Scientist: The target is a FabA-like protein from Rhodococcus: MSAATPVATAIVIRPDADGAFEGSMVVDPDDPIFAGHYPGFPIYPGVCLAEVAHRVALTALGRPDIRLAEIESSRFLYPIAPGDRLLISGKAIGMRCAVDIHVAHQPQPVRAARVRLSFRSEDE

The starting binder is a nanobody: EVKLVESGGGLVQPGGSLRLSCAASGSLSGVSVTGWYRQTPGKQRDLVADIFGERDPKYGDSVKGRFTISRDNTKNTVYLQMNSLKPEDTAVYYCYGYRFGTKAYWGQGTQVTVSS

The two are predicted to dock like this:
């Protein structure tokens, strides 16, 4: 069974200053990935978080003819459950992007992932 | 620093309505997520609703369809419209805000009591 791709329409991204951005996504509690990952203890997979970071970075860079060159680093620090709100921030500089993902939690959001990505132009 | 002050709590009969307000002492334009949690004695705080910016709300399962969160950045206020109230909605309601790179902000709480 292939991994499900996060629904892009659920990701809201707002630019800030100097290539910074903020975003949010609510993890679909009915995502079929949870049946297999893991029965009795559903956790949103790290590969899905990397894909969220990838899609957010593409949107933040805003260039139509680029593709991912490398995931330079990724760290997965806290489990994400069905229905959790992801709080996404990051910064794009040139063809590189750093993405930080927190899960909304009490008493405060908890860092769940950090992903650094680089991109290349298809026509260069 | 943002300070959050709740108002609008009180006693209401089952089936009734209340509107909670959360006034911020500073600008909400930089506060990415705002919302409401509630707490009954001896339990942890449960999410009631939150909203990213002004247009991306999320609701707890027990209040979906009955409660509506909204946010007005020009008034620096977050609202919770609570309809079709039930005794199970009795709790202290806390306003919550989060700005990226800082800690979360919490209000002092307002009591809502639903009783016949």
């Amino acid at each position: 069974m292939s991994a499900a791709t996060p629904v892009a329409t659920a990701i809201v991204i707002r630019p800030d200053a100097d290539g910074a951005f903020e975003g949010s996504m609510v993890v679909d509690p009915d995502d079929p990935i949870f049946a297999g990952h893991y029965p009795g203890f559903p956790i949103y997979p790290g590969v899905c978080l990397a894909e969220v970071a990838h899609r957010v970075a593409l949107t933040a860079l805003g260039r139509p003819d680029i593709r991912l060159a490398e995931i330079e680093s990724s760290r997965f620090l806290y489990p994400i459950a069905p229905g959790d709100r992801l709080l996404i921030s990051g910064k794009a500089i040139g063809m590189r992007c750093a993405v930080d993902i927190h899960v909304a939690h009490q008493p405060q959001p908890v860092r769940a992932a950090r992903v650094r990505l680089s991109f290349r132009s298809e026509d260069e | 620093e943002v300070k959050l002050v709740e108002s609008g709590g009180g006693l209401v009969q089952p089936g009734g309505s209340l509107r909670l307000s959360c006034a911020a002492s500073g600008s909400l334009s930089g506060v990415s997520v705002t919302g409401w949690y509630r707490q009954t004695p001896g339990k942890q705080r449960d999410l009631v609703a939150d909203i990213f910016g002004e247009r991306d709300p999320k609701y707890g399962d027990s209040v979906k369809g009955r409660f509506t969160i909204s946010r007005d950045n020009t008034k620096n206020t977050v609202y919770l419209q609570m309809n079709s109230l039930k005794p199970e909605d009795t709790a202290v309601y806390y306003c919550y805000g989060y700005r990226f790179g800082t800690k979360a902000y919490w209000g002092q709480g307002t009591q809502v009591t639903v009783s016949s």

With each chain numbered sequentially, where do they meet?

Colleague: On target strands carrying V12, R14, E22, S24, V26, R85 and L87, and the target loop from A104 to P109. All structures and outcomes here are computed by a model and remain unverified by experiment.

Scientist: How does the binder's G53P mutant stack up against the starting design?

Colleague: Far behind in predicted binding, with no reliable placement on the target. G53, in CDR2, only grazes target R14, so the contacts explain little. Proline may forbid a backbone shape that glycine allows.

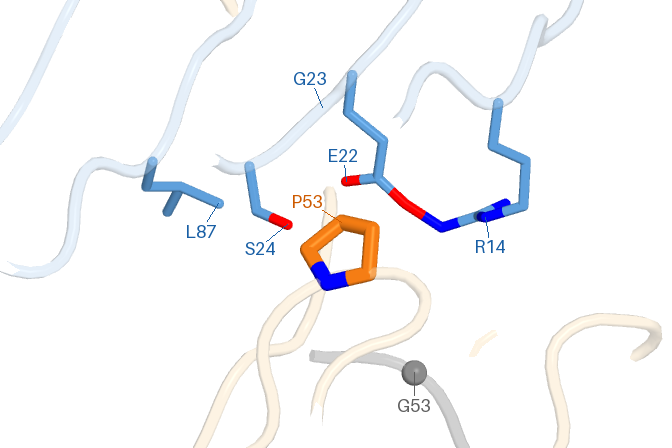
G53P near target R14, E22 and S24, with the old side chain gray, the new one orange and target residues blue. The close-ups each come from a single predicted structure, whose polar contacts are dashed; the text follows the consensus of the predictions, so the two can differ.

Scientist: With P57N, also in CDR2, would binding suffer?

Colleague: No, it is predicted to hold steady. Both residues just brush target R85, and nearby gains and losses seem to cancel. The start remains the current lead.

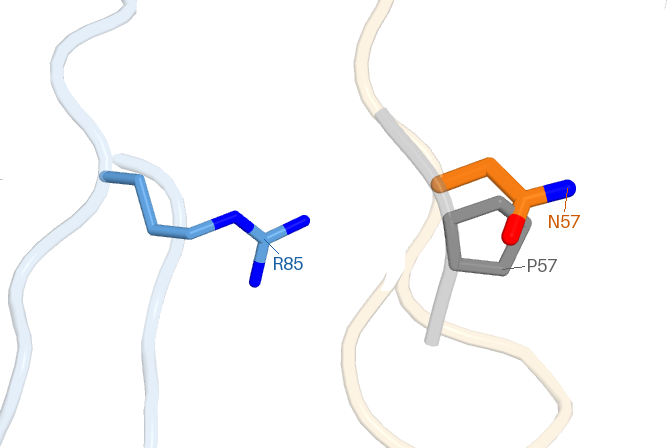
P57N beside target R85.

Scientist: How does K58D fare?

Colleague: Far worse in the model, which finds no dependable pose. This CDR2 lysine lies against target V26 and R85 and hydrogen-bonds to the G83 backbone. Aspartate is probably too short, and cannot donate that bond.

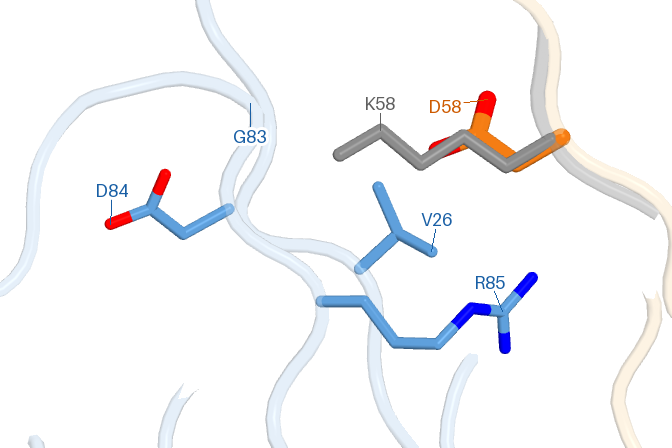
K58D overlaid on the earlier pose, with target V26, G83, D84 and R85.

Scientist: Do F52L and Y96P together favor binding or disfavor it?

Colleague: They strongly disfavor it, leaving the predicted pose uncertain. In CDR2, F52 covers target V12, R14 and E22 through S24; in CDR3, Y96 skims the target loop. Leucine offers less surface and proline could distort the backbone, but either edit might be responsible.

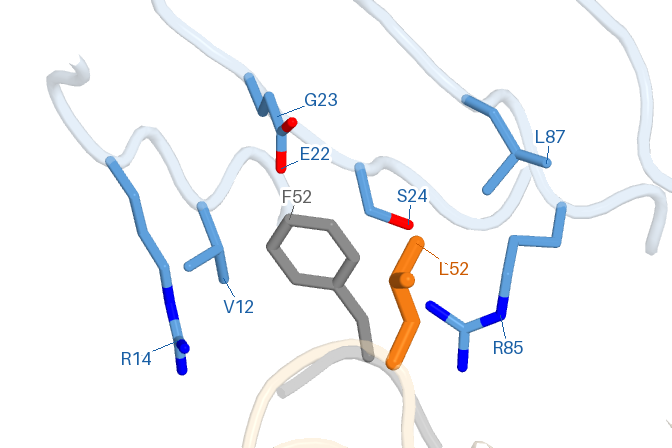
F52L overlaid on the earlier pose, with target V12, R14 and E22 through S24.

Scientist: Does Y96L alone lose affinity?

Colleague: Yes, predicted affinity drops sharply, and no clear pose emerges. Y96's light contacts with target H105, P107 and P109 hardly explain that. Its ring may support the binder's own structure.

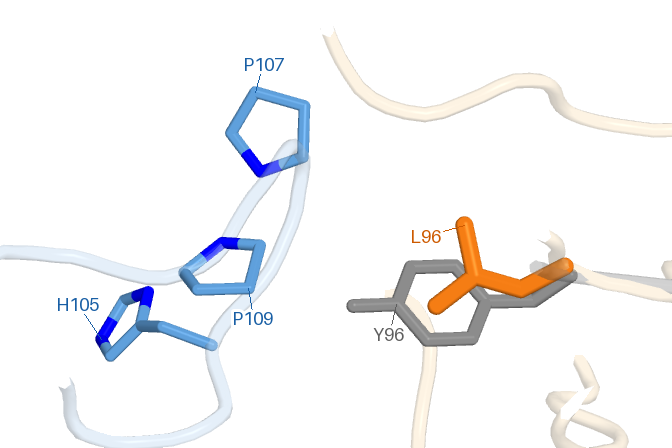
Y96L overlaid on the earlier pose, with target H105, P107 and P109.

Scientist: True or false: F52R with Y96Q would boost affinity.

Colleague: False; expected affinity plunges, and the placement is unreliable. Arginine puts positive charge near target R14 and R85, but two binder rings disappear at once, so the cause is unresolved.

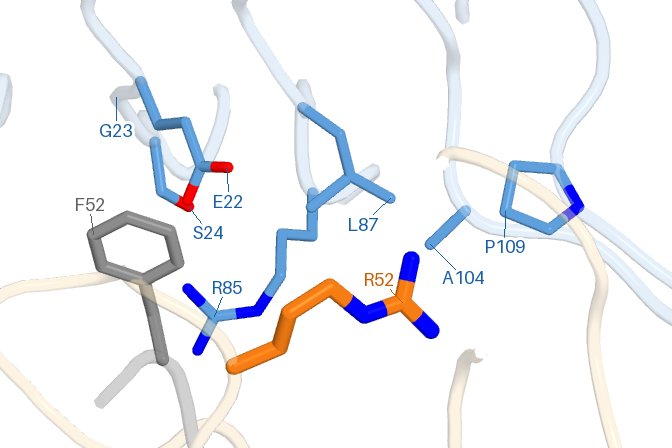
F52R overlaid on the earlier pose, with target E22, S24, R85 and L87.

Scientist: How does P57T stack up against the current lead?

Colleague: Ahead in predicted binding, so it becomes the current lead. Threonine still only grazes target R85. Binder S32, Y37 and A104 gain contacts with target R14, Q106 and Q108 respectively, while some packing elsewhere loosens. Asparagine brought no benefit, so threonine's branched shape may matter beyond removing proline.

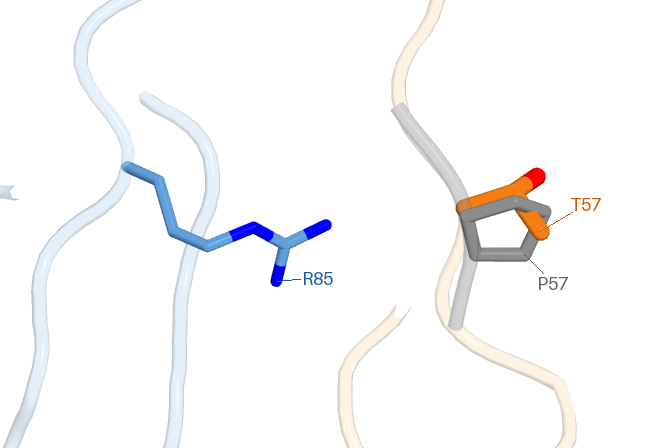
P57T beside target R85.

Scientist: If we add S29P, would binding suffer?

Colleague: Yes, the model says so. Either CDR1 residue is only marginally in touch with target R14. Binder V33 gains packing, but S32 loses its bond to target R14, and F100 leaves target L87 and I88. Proline may shift the neighboring loops.

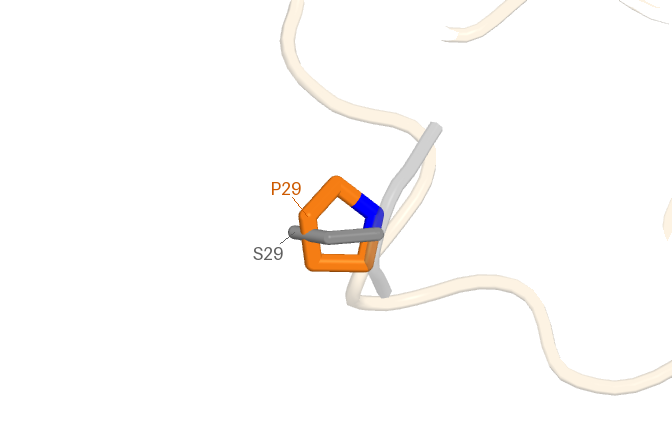
S29P, with no target residue close enough to draw.

Scientist: And how does F100T fare?

Colleague: Worse, by prediction. This CDR3 ring spans target E22, L87, I88 and S89. Threonine hydrogen-bonds to E22 but gives up the rest, apparently a poor trade.

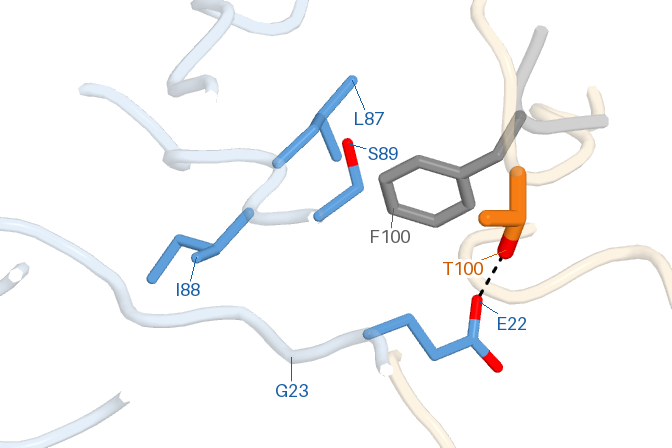
F100T with target E22, L87, I88 and S89.

Scientist: Do D50E and Y96M together favor binding?

Colleague: They heavily disfavor it in the model, with no settled pose. D50, in CDR2, forms a salt bridge with target R85, which longer glutamate might misalign. Yet replacing Y96 alone was already damaging, so D50E cannot be judged.

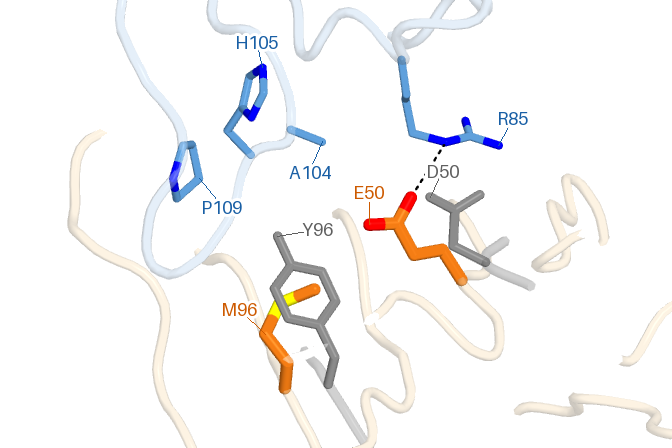
D50E and Y96M with target R85, A104, H105 and P109.

Scientist: Does D56K lose affinity?

Colleague: Yes, a large predicted loss, with no trustworthy pose. D56, in CDR2, touches target V12 and holds R85 by a salt bridge and a backbone hydrogen bond. Lysine likely turns attraction into repulsion.

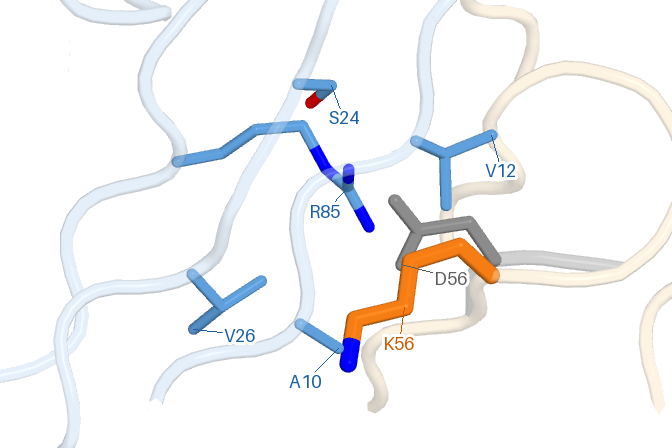
D56K with target V12, S24, V26 and R85.

Scientist: True or false: V33P would raise affinity.

Colleague: False; computed affinity falls steeply and the pose becomes doubtful. In the current lead, V33 only skims target R85 and L87, so I suspect proline distorts CDR1.

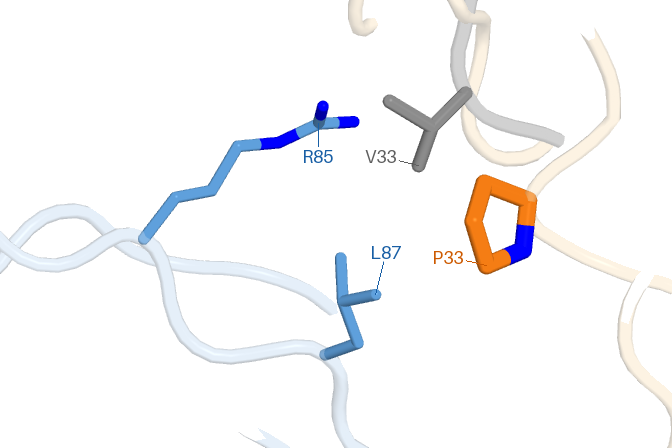
V33P with target R85 and L87.

Scientist: Where does F52D stand against the current lead?

Colleague: Behind it in predicted binding. Aspartate gains a salt bridge with target R14 and a hydrogen bond to S24, but loses the ring's broad packing, and binder S32 lets go of target E22. Coverage seems worth more here than charge pairing.

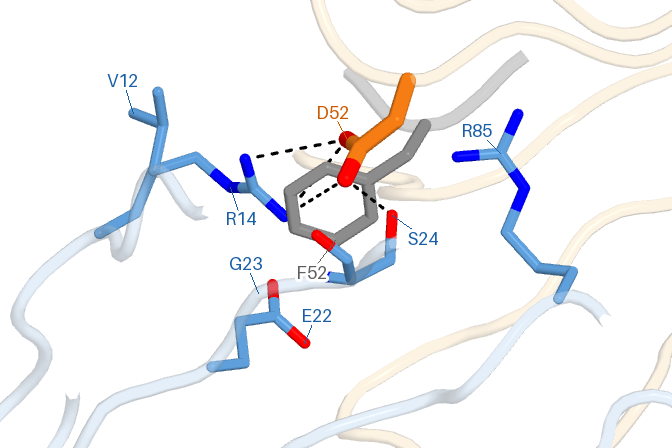
F52D with target V12, R14, E22 and S24.

Scientist: Would binding suffer with F100I?

Colleague: Yes, it is expected to. Isoleucine keeps target L87 and S89 but misses E22 and I88. With threonine also falling short, the ring's reach seems to matter beyond being hydrophobic.

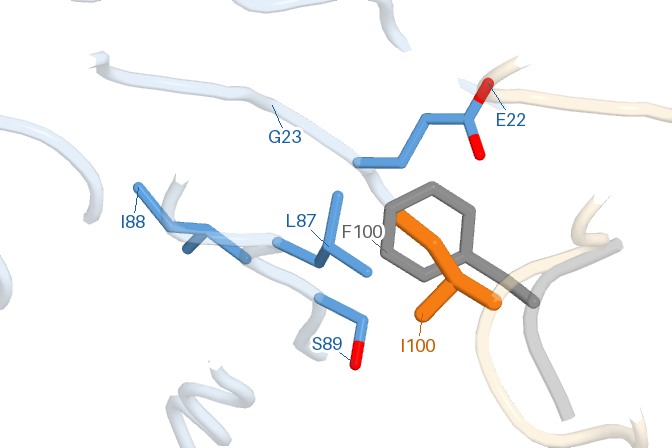
F100I with target E22, L87, I88 and S89.

Scientist: How does K58R fare?

Colleague: Better in the model, and it becomes the current lead. Arginine keeps the contact with target V26 and the bond to G83's backbone, and also lies against target R85. That packing may outweigh the like charges and the hydrogen bonds lost by binder S32 and R45.

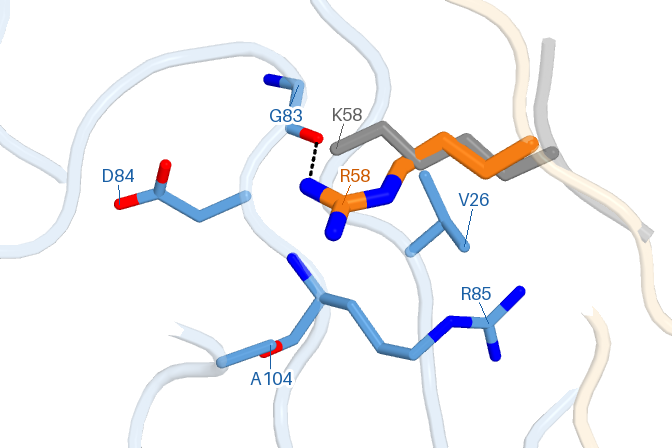
K58R with target V26, G83, D84 and R85.

Scientist: Does D56K paired with Y98D favor binding?

Colleague: It is predicted to disfavor it severely, without a definite pose. Besides breaking the bridge to target R85, it removes a CDR3 ring resting on target L87 and P109. D56K was harmful alone, so Y98D's share is unknown.

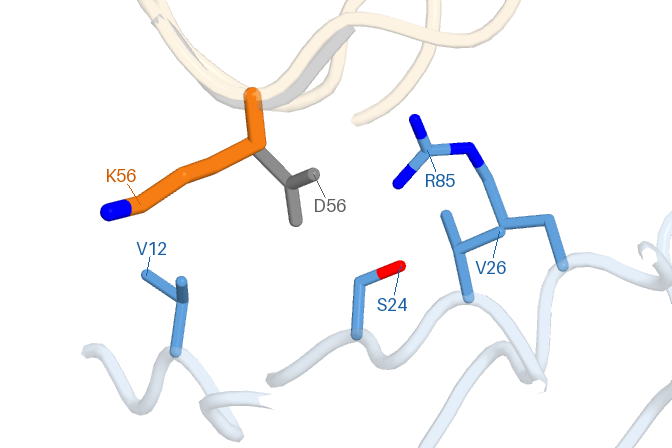
D56K overlaid on the earlier pose, with target V12, S24, V26 and R85.

Scientist: Is affinity lost with D56F and K103T?

Colleague: Yes, greatly, in the prediction, and no convincing pose remains. Phenylalanine, like lysine, cannot form a salt bridge with target R85, whereas K103 in CDR3 only brushes target Q108. That suggests D56F, though neither edit is isolated.

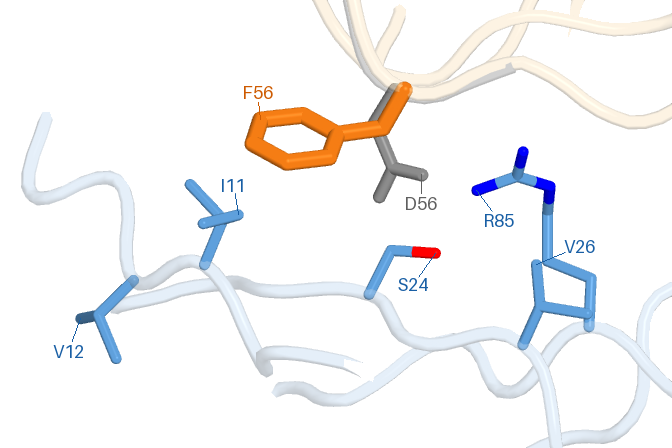
D56F with target V12, S24, V26 and R85.

Scientist: True or false: G101K would boost affinity.

Colleague: False; predicted affinity stays about level. Neither residue at this CDR3 position makes lasting contact with the target, and the current lead stays.

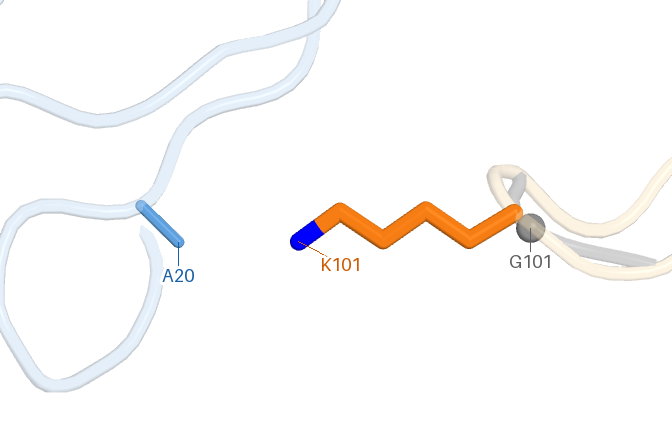
G101K near target A20.

Scientist: How does the mutant with G30R and V33L stack up?

Colleague: Ahead in predicted binding, and both CDR1 edits are kept. Leucine settles against target R85 and L87, which valine only skimmed, while position 30 has no steady contact before or after. Leucine's reach is the likelier explanation, but the edits are not tested apart.

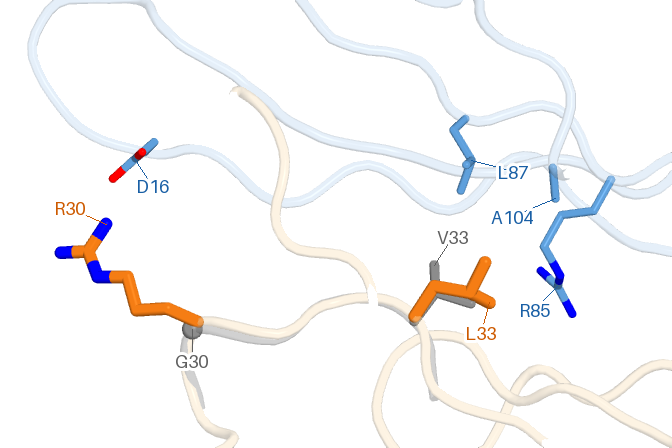
V33L and G30R with target D16, R85, L87 and A104.

Scientist: Which design is best overall?

Colleague: That one, carrying G30R, V33L, P57T and K58R. It has a confidently modelled interface and far better predicted binding than the start: EVKLVESGGGLVQPGGSLRLSCAASGSLSRVSLTGWYRQTPGKQRDLVADIFGERDTRYGDSVKGRFTISRDNTKNTVYLQMNSLKPEDTAVYYCYGYRFGTKAYWGQGTQVTVSS

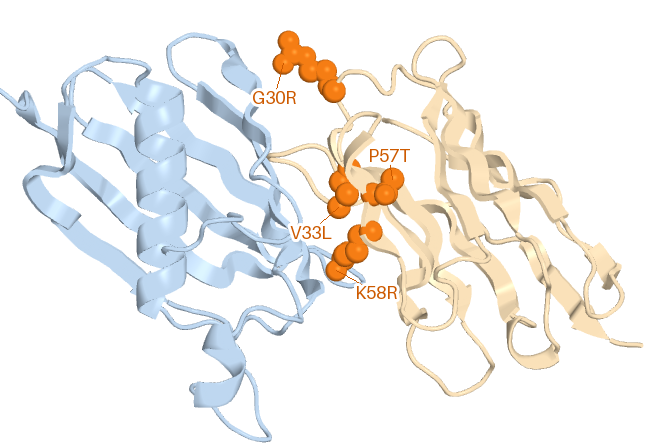
The final complex, with the target pale blue, the binder pale orange and side chains differing from the start as orange spheres.

Scientist: So what does this target want from a binder?

Colleague: The predictions favor surrounding target R85 with aspartates at binder positions 50 and 56, arginine at 58 reaching the G83 backbone, and probably leucine at 33. They favor phenylalanines at 52 and 100 across the strands, threonine at 57, and retaining Y96. Binder Y98 and W106 rest against the target loop, though neither is tested alone.

They argue against proline at 29, 33 or 53, aspartate at 58, losing the negative charge at 56, and trading either phenylalanine for a smaller side chain, even one that gains a polar bond.